Antibody Fv variants against a Lactobacillales putative transcriptional regulator

The target is a putative transcriptional regulator from Lactobacillales, possibly a single domain of it. The modelled site is largely helical and mixes hydrophobic side chains with charged and polar ones.

Target sequence: MFPERLKSLRLEANLTQKQVAEKLNMSQPAYQSWESGKRKPGEETLNKFANFFSVSIDYLLGKTDNRKSDEINLSEFEILYRKTSKNLTEQQKKDLEEVLKEVLIERQKLIEEKKKTGWN

Starting Fv: VH: QVQLVQSGAEVKKPGSSVKVSCKASGYTPRLYSISWVRQAPGQGLEWIGGILVLFELANYNAKFQGRVTITVDKSTTTAYMELSSLRSEDTAVYFCARMNLDTPYSGLDVWGQGTTVTVSS VL: DIQMTQSPSSLSASVGDRVTITCKASQSVSSDLAWYQQKPGKAPKFLIYAASYRASGVPDRFSGSGSGTDFTLTISSLQPEDFATYFCQQYYSDPLTFGQGTKLEIK

Computed backbone of the complex, before any changes:
């Protein structure tokens, strides 16, 4: 799963193996060894590719079909829920939970986008 | 470039009511509240109440419960605070202020310019 | 209701001084504590949030610290534009409450 998903992500980005290797400061033969399945990636390598392609490690490993983690920061959710859920009906609480999930997912995407681009 | 622009100064007689508007312009978060805060001459800041705009749900300081109504018109992004049964003690500058609830870490980050309300016979 | 008590109520200082203003809550507010600067005739200006984070555009000579009940605003080297009244405010629970203010005057 990892070699096939890595290759698919590269092709979707319209990048050659050489271009990915250069952007990640590795040789093209080193990058090719990951895509061919000659080597199994360690934690550092998985993090490097996950960050570069903006996907979760679980997606790279084939453990999910969701490219990005939809998990939110639970402590941030609890803070916002406490501040906003007072005096709501049960239906309004359900609506609030959905809004909070969307807000915190979008917040996480913006944080990840800033890390990826560095605003350059 | 968020701004809160309030309605102009008011001079009122005791026993009457005042309604102050607060129009938001620029970026509006998906989840936010508008608070009303007053400052009597030479005094500190006192929270009157606020409204969670998404559900149009107001909450009030118990001191003002029964005399104050806070509403919002979501189509114009304008909040209103109405204070009734005015007394001379209600003479103050009335501010609206926003809390951005798209983040857990914000306080009252944007303030209106203030509306002076003078209650005199 | 959570009471917020500031110390001192007023303070005289010179340009270049380091000043410290304290704020004590009657019960824990976690880190849900903001500081505002207010000049005469103006609305309060958002200064510090979450006890220690500077709002956008606030100079780094302003710093906040604390959690729970005891909080501090520090100005490391006073500038002429810093003479104002400073308020702390908890936003942990309704009603939102402010300290009584600290007036910082030129000596």
């Amino acid at each position: 799963m990892f070699p096939e998903r890595l290759k698919s992500l590269r092709l979707e980005a319209n990048l050659t193996q050489k271009q990915v290797a250069e952007k990640l400061n590795m040789s093209q033969p080193a990058y090719q060894s990951w895509e061919s399945g000659k080597r199994k990636p360690g934690e550092e390598t998985l993090n490097k590719f996950a960050n570069f392609f903006s996907v979760s490690i679980d997606y790279l490993l084939g453990k999910t079909d969701n490219r990005k983690s939809d998990e939110i920061n639970l402590s941030e959710f609890e803070i916002l829920y406490r501040k906003t859920s007072k005096n709501l009906t049960e239906q309004q609480k359900k609506d609030l939970e959905e809004v909070l999930k969307e807000v915190l997912i979008e917040r996480q995407k913006l944080i990840e986008e800033k890390k990826k681009t560095g605003w350059n | 470039q968020v701004q809160l622009v309030q309605s102009g100064a008011e001079v009122k007689k005791p026993g009457s009511s005042v309604k102050v508007s607060c129009k938001a312009s620029g970026y509006t978060p998906r989840l936010y509240s508008i608070s009303w805060v007053r400052q009597a001459p030479g005094q500190g800041l006192e929270w009157i109440g606020g409204i969670l705009v998404l559900f149009e749900l107001a909450n009030y300081n118990a001191k003002f419960q029964g005399r104050v109504t806070i509403t919002v018109d979501k189509s114009t992004t304008t909040a209103y605070m109405e204070l009734s049964s005015l007394r001379s003690e209600d003479t103050a500058v009335y501010f609206c202020a926003r809390m951005n609830l798209d983040t857990p870490y914000s306080g009252l980050d944007v303030w209106g310019q203030g509306t002076t309300v003078t209650v005199s016979s | 209701d959570i009471q917020m008590t500031q110390s001192p109520s007023s303070l005289s200082a010179s340009v270049g001084d380091r000043v410290t203003i304290t704020c004590k809550a009657s019960q824990s507010v976690s880190s849900d504590l903001a500081w505002y600067q207010q000049k005469p005739g103006k609305a309060p200006k958002f200064l510090i949030y979450a006890a220690s984070y500077r709002a956008s555009g606030v100079p780094d000579r302003f710093s906040g610290s604390g959690s729970g009940t005891d909080f501090t605003l520090t100005i490391s080297s006073l500038q002429p534009e810093d003479f104002a009244t400073y308020f702390c405010q908890q936003y942990y629970s309704d009603p939102l409450t402010f300290g009584q203010g600290t007036k910082l005057e030129i000596k």

Every structure and outcome here comes from a model's prediction, with nothing measured in the lab. Binder residues carry H: (heavy chain) or L: (light chain), target residues have no prefix, and numbering is sequential along each chain. Each mutant is built on and compared with the baseline, the best design up to that point.

At the start, H:R30 and H:L31 of CDR-H1 meet V103 and L96, respectively. CDR-H2 covers T84, V99 and several residues between them, while CDR-H3 lies along the helix from E76 to T84 and also reaches V103. In the light chain, L:D32 forms salt bridges with R82 and K83, and the L:Y92 backbone hydrogen-bonds to R82.

1. H:F55→Y, in CDR-H2, improves predicted binding. The phenylalanine sits against L88, Q92, D95 and L96. Tyrosine keeps those neighbours and adds hydrogen bonds to D95 and the L96 backbone. The gain probably comes from a hydroxyl that finds polar partners while the ring stays in place. This mutant becomes the baseline.

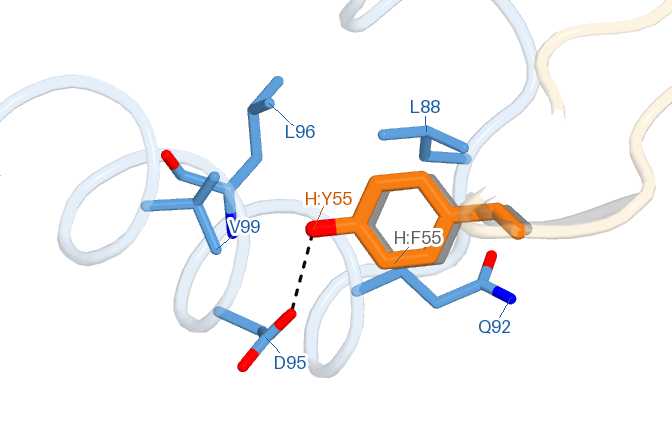
H:F55→Y beside L88, Q92, D95, L96 and V99, with the old side chain in gray, the new one in orange and target residues in blue. Only one of the repeated predictions is pictured each time, with dashes for its possible hydrogen bonds; some don't hold up in repeat predictions, and the text doesn't count them.

2. H:Y105→W, in CDR-H3, underperforms in silico. Tyrosine rests against E76, and tryptophan keeps that contact while also reaching R107. Touching more of the target does not help here, perhaps because the bulkier indole suits this charged patch less well than a phenol. The baseline keeps tyrosine.

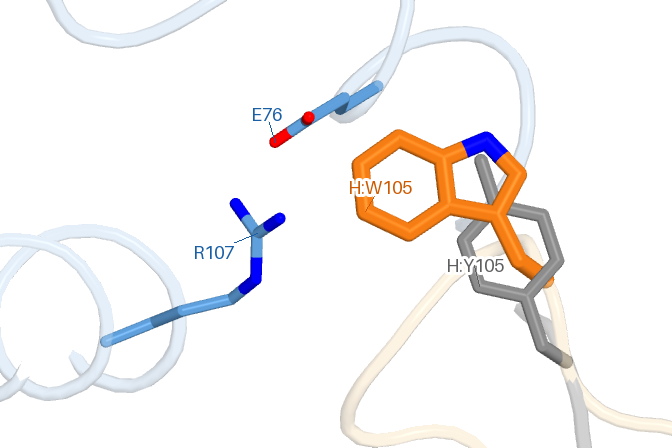
H:Y105→W with target residues E76 and R107.

3. H:L52→D, in CDR-H2, is a large predicted loss. Leucine lies against T84, whereas the mutant cannot be placed reliably on the target, so its contacts are unknown. A likely cause is the cost of burying a carboxylate where a nonpolar side chain fits. The swap is dropped.

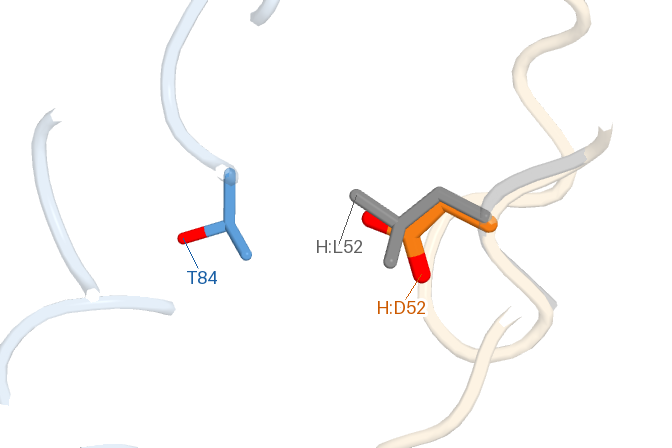
H:L52→D near T84, with the mutant overlaid on the baseline pose.

4. H:T103→G, in CDR-H3, sharply reduces predicted binding. Threonine only grazes L80 and R107, yet the glycine mutant has no dependable binding mode. Such light contacts do not explain the size of the effect. Glycine may loosen a loop whose shape depends on a β-branched residue. Threonine stays.

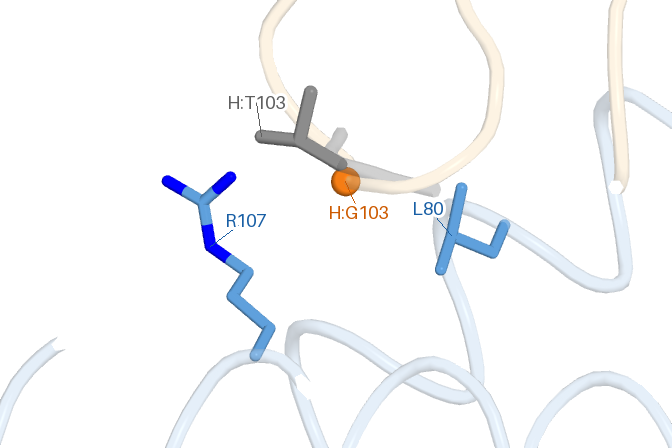
H:T103→G with target residues L80 and R107.

5. H:Y55→R is predicted to be very harmful. It removes the ring that lies against L88, Q92, D95 and L96, along with the hydrogen-bonding hydroxyl, and the modelled complex becomes too uncertain to interpret. Arginine can donate hydrogen bonds and might seem a good partner for D95, but its flexible, charged chain apparently cannot replace an aromatic ring. The baseline stands.

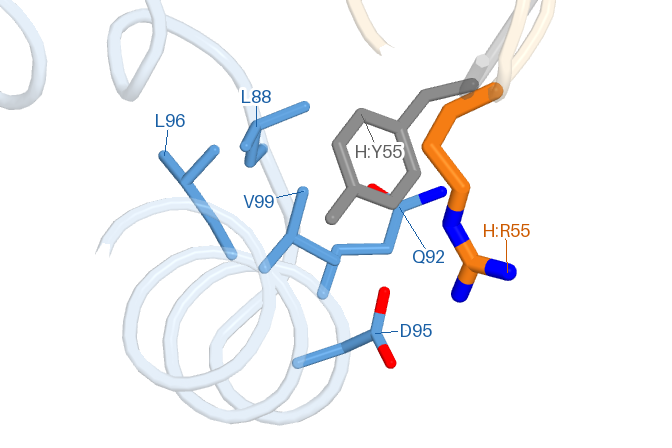
H:Y55→R overlaid on the baseline pose, among L88, Q92, D95, L96 and V99.

6. H:Y55→D also underperforms by a wide margin in silico. Again, no trustworthy pose emerges. Aspartate is probably too short and polar to cover L88 and L96, and it would bring negative charge close to D95. Taken together, the variants at this position suggest that the ring is the main requirement and the hydroxyl a bonus. Tyrosine is retained.

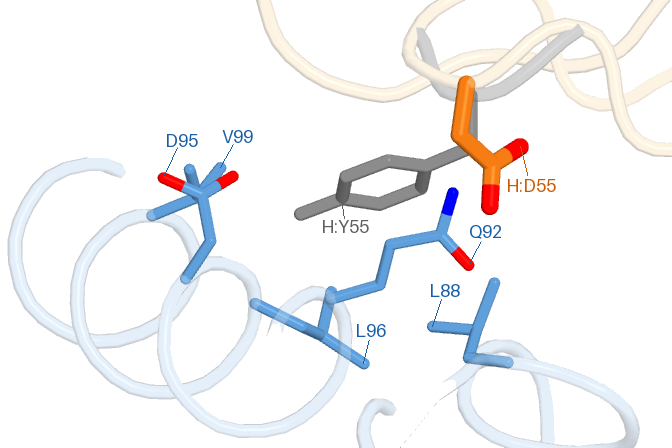
H:Y55→D overlaid on the baseline pose, among L88, Q92, D95, L96 and V99.

7. H:L101→Y, in CDR-H3, outperforms the baseline in silico. Leucine reaches only T84, while tyrosine spans L80, K83 and T84, on neighbouring turns of the helix. Elsewhere, H:L31 picks up T84 and H:P104 picks up R107. The longer, flatter side chain plausibly covers more of the helix face, including the nonpolar stem of the lysine. The swap is carried forward alongside H:Y55.

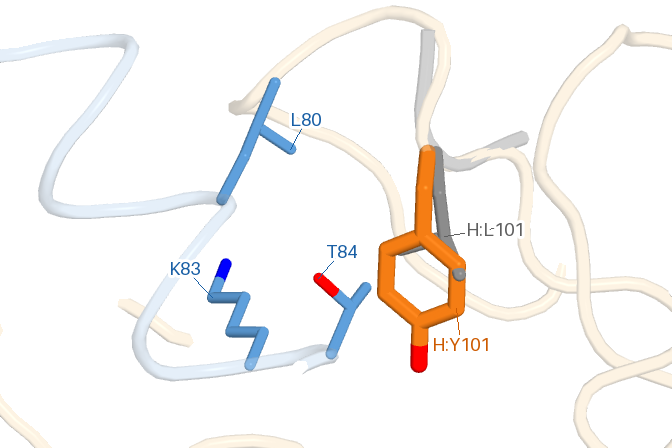
H:L101→Y with target residues L80, K83 and T84.

8. H:S106→N, in CDR-H3, leaves predicted binding essentially unchanged. Serine has no consistent contact with the target, and asparagine forms a hydrogen bond to K83. That bond may only repay the cost of displacing water from the two polar groups. The baseline keeps serine.

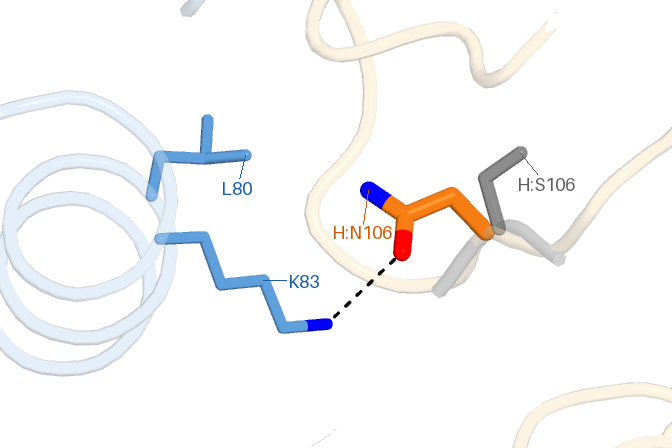
H:S106→N with target residues L80 and K83.

9. H:L31→T, in CDR-H1, brings a large predicted loss. In the baseline, leucine bridges T84 and L96, but with threonine the Fv finds no convincing placement. The shorter, more polar side chain probably cannot fill the space between these two helical segments. Leucine stays.

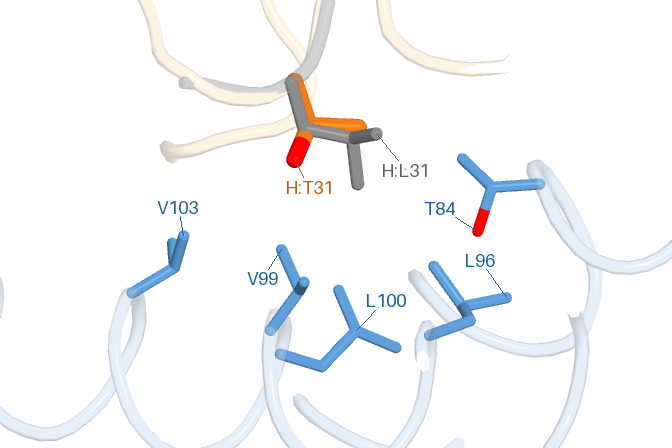
H:L31→T overlaid on the baseline pose, near T84, L96, V99, L100 and V103.

10. H:Y105→E reduces predicted binding. In the current baseline, tyrosine only brushes E76 and R107. Glutamate instead forms a salt bridge with K114, and the Fv shifts on the target. Backbone hydrogen bonds now link H:Y101 and H:T103 to R107, and H:P104 meets I111. However, H:R30 loses V103, H:L31 loses T84 and H:Y101 loses K83. The new polar contacts seem not to make up for the disturbed packing, and the swap is set aside.

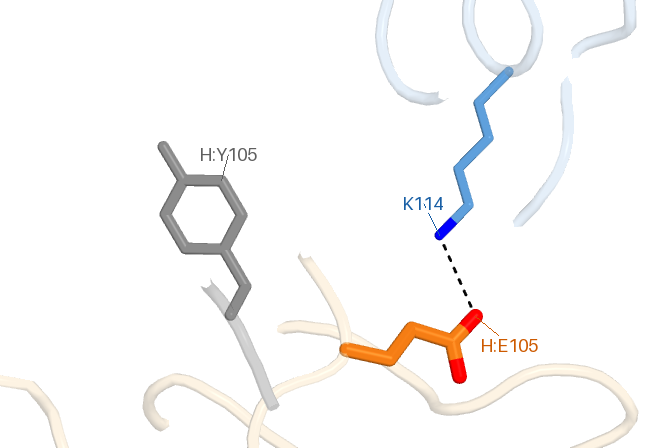
H:Y105→E near K114, with the baseline binder overlaid on the mutant pose.

11. H:Y105→R is predicted to be harmful too. Arginine trades tyrosine's faint contacts with E76 and R107 for a faint one with I79. H:P104 loses both its contact with I79 and its backbone hydrogen bond to K83, which bonds to the L:Y91 backbone instead. Since a larger ring and both charges all fare worse, tyrosine's size and neutrality may help seat this part of the loop. It remains in the baseline.

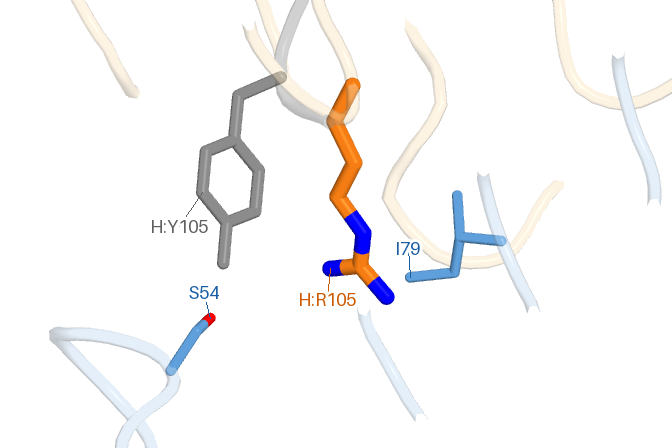
H:Y105→R near target residues S54 and I79, with the baseline binder overlaid on the mutant pose.

12. L:Y91→Q, in CDR-L3, is predicted to be harmless but brings no clear gain. Both residues make only glancing contact with K83, and in the mutant H:Y105 also settles against I79. The ring at L:Y91 appears to contribute little to the interface. The swap is not kept.

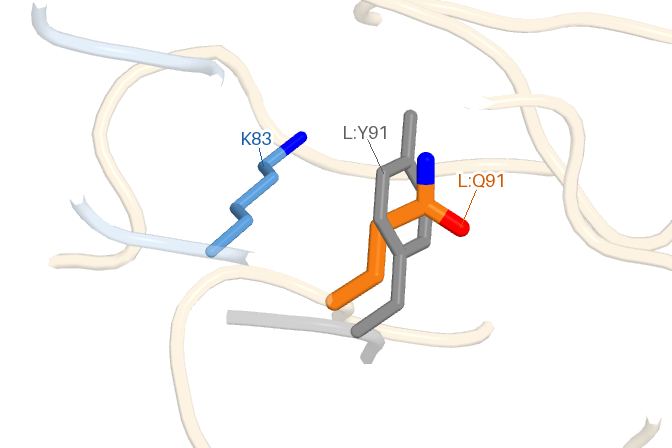
L:Y91→Q with target residue K83.

13. With H:E56→D, in CDR-H2, predicted binding is about unchanged. Neither acid holds a steady contact with the target, which probably explains why shortening the side chain matters so little. A hydrogen bond from H:Y105 to E76 appears elsewhere, without evident benefit. The baseline keeps glutamate.

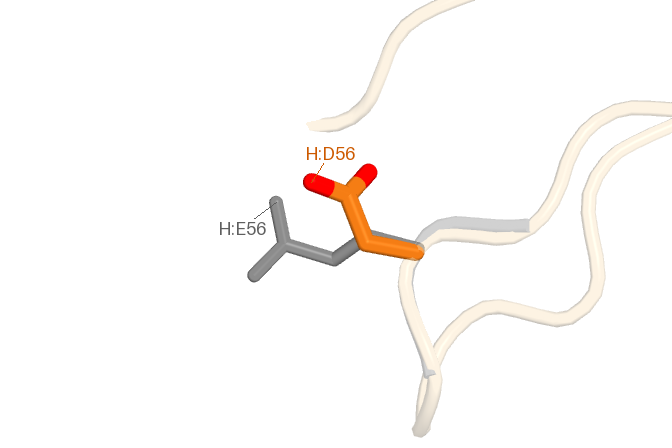
H:E56→D, with no target residue close enough to be drawn.

14. H:L57→V, in CDR-H2, yields a predicted gain. Leucine touches only N87, whereas valine fits against both N87 and L88 in a target loop. Nearby, H:N59 now contacts K86 and hydrogen-bonds to N87, and farther off H:Y105 bonds to E76. The smaller side chain may let CDR-H2 sit closer to the loop, bringing its neighbour into reach. This mutant becomes the baseline.

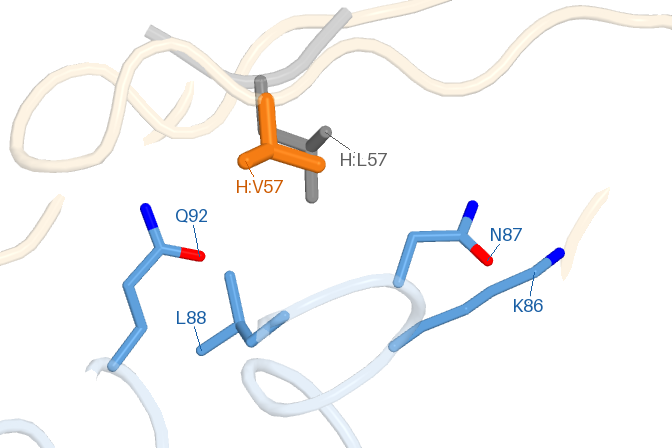
H:L57→V with target residues K86, N87, L88 and Q92.

15. H:Y101→I greatly reduces predicted binding. Isoleucine keeps T84 but gives up tyrosine's contacts with L80 and K83, and H:N59 loses K86. Leucine at this position also reaches only T84, so hydrophobicity alone seems insufficient without the length and breadth of the ring. Tyrosine is retained.

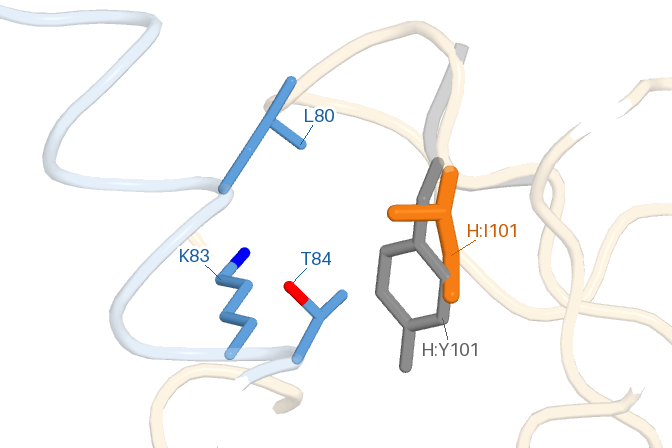
H:Y101→I with target residues L80, K83 and T84.

16. H:D102→E, in CDR-H3, performs about level with the baseline in silico. Either acid leans on V103. Valine offers no charge to pair with, so the extra methylene presumably has little to gain. Aspartate stays.

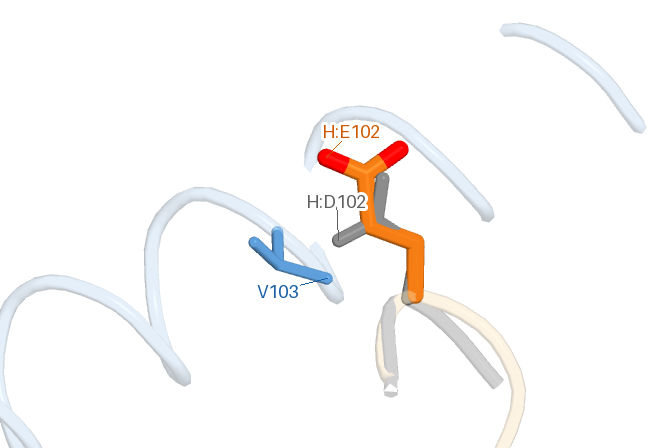
H:D102→E with target residue V103.

The best design of the series is H:F55→Y/H:L57→V/H:L101→Y. It far outperforms the starting Fv in silico, and its interface is modelled with moderate confidence.

Final Fv: VH: QVQLVQSGAEVKKPGSSVKVSCKASGYTPRLYSISWVRQAPGQGLEWIGGILVLYEVANYNAKFQGRVTITVDKSTTTAYMELSSLRSEDTAVYFCARMNYDTPYSGLDVWGQGTTVTVSS VL: DIQMTQSPSSLSASVGDRVTITCKASQSVSSDLAWYQQKPGKAPKFLIYAASYRASGVPDRFSGSGSGTDFTLTISSLQPEDFATYFCQQYYSDPLTFGQGTKLEIK

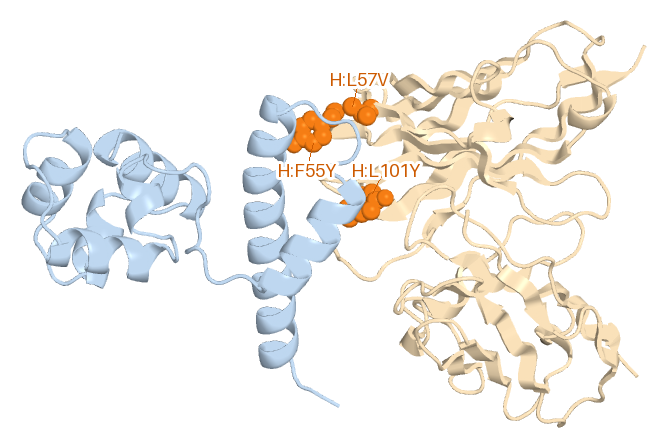
The whole final complex, with the target in pale blue, the binder in pale orange and the side chains that differ from the start as orange spheres.

The predictions favor a binder that covers the surface around L80, T84, L88 and L96 with well-fitted aromatic and nonpolar side chains. H:Y55 supplies a ring together with hydrogen bonds to D95 and the L96 backbone, and H:Y101 spans L80, K83 and T84. Leucine is preferred to the polar replacements tried at H:31 and H:52, and compact H:V57 suits the loop at N87 and L88. In CDR-H3, H:T103 and H:Y105 are favored despite their modest contacts.

Around this core, the final model has H:P104 against E76, I79 and L80. Salt bridges join L:D32 to R82 and K83, L:D94 to K86, and H:R30 to E102. No swap tests these binder residues directly. The replacements tried at H:56, H:102, H:106 and L:91 make little predicted difference.

The predictions disfavor aspartate at H:52, either charge at H:55 or H:105, tryptophan at H:105, threonine at H:31, glycine at H:103 and branched aliphatic side chains at H:101. They favor added polar contacts only where the existing packing is preserved, and even then a new hydrogen bond does not always help.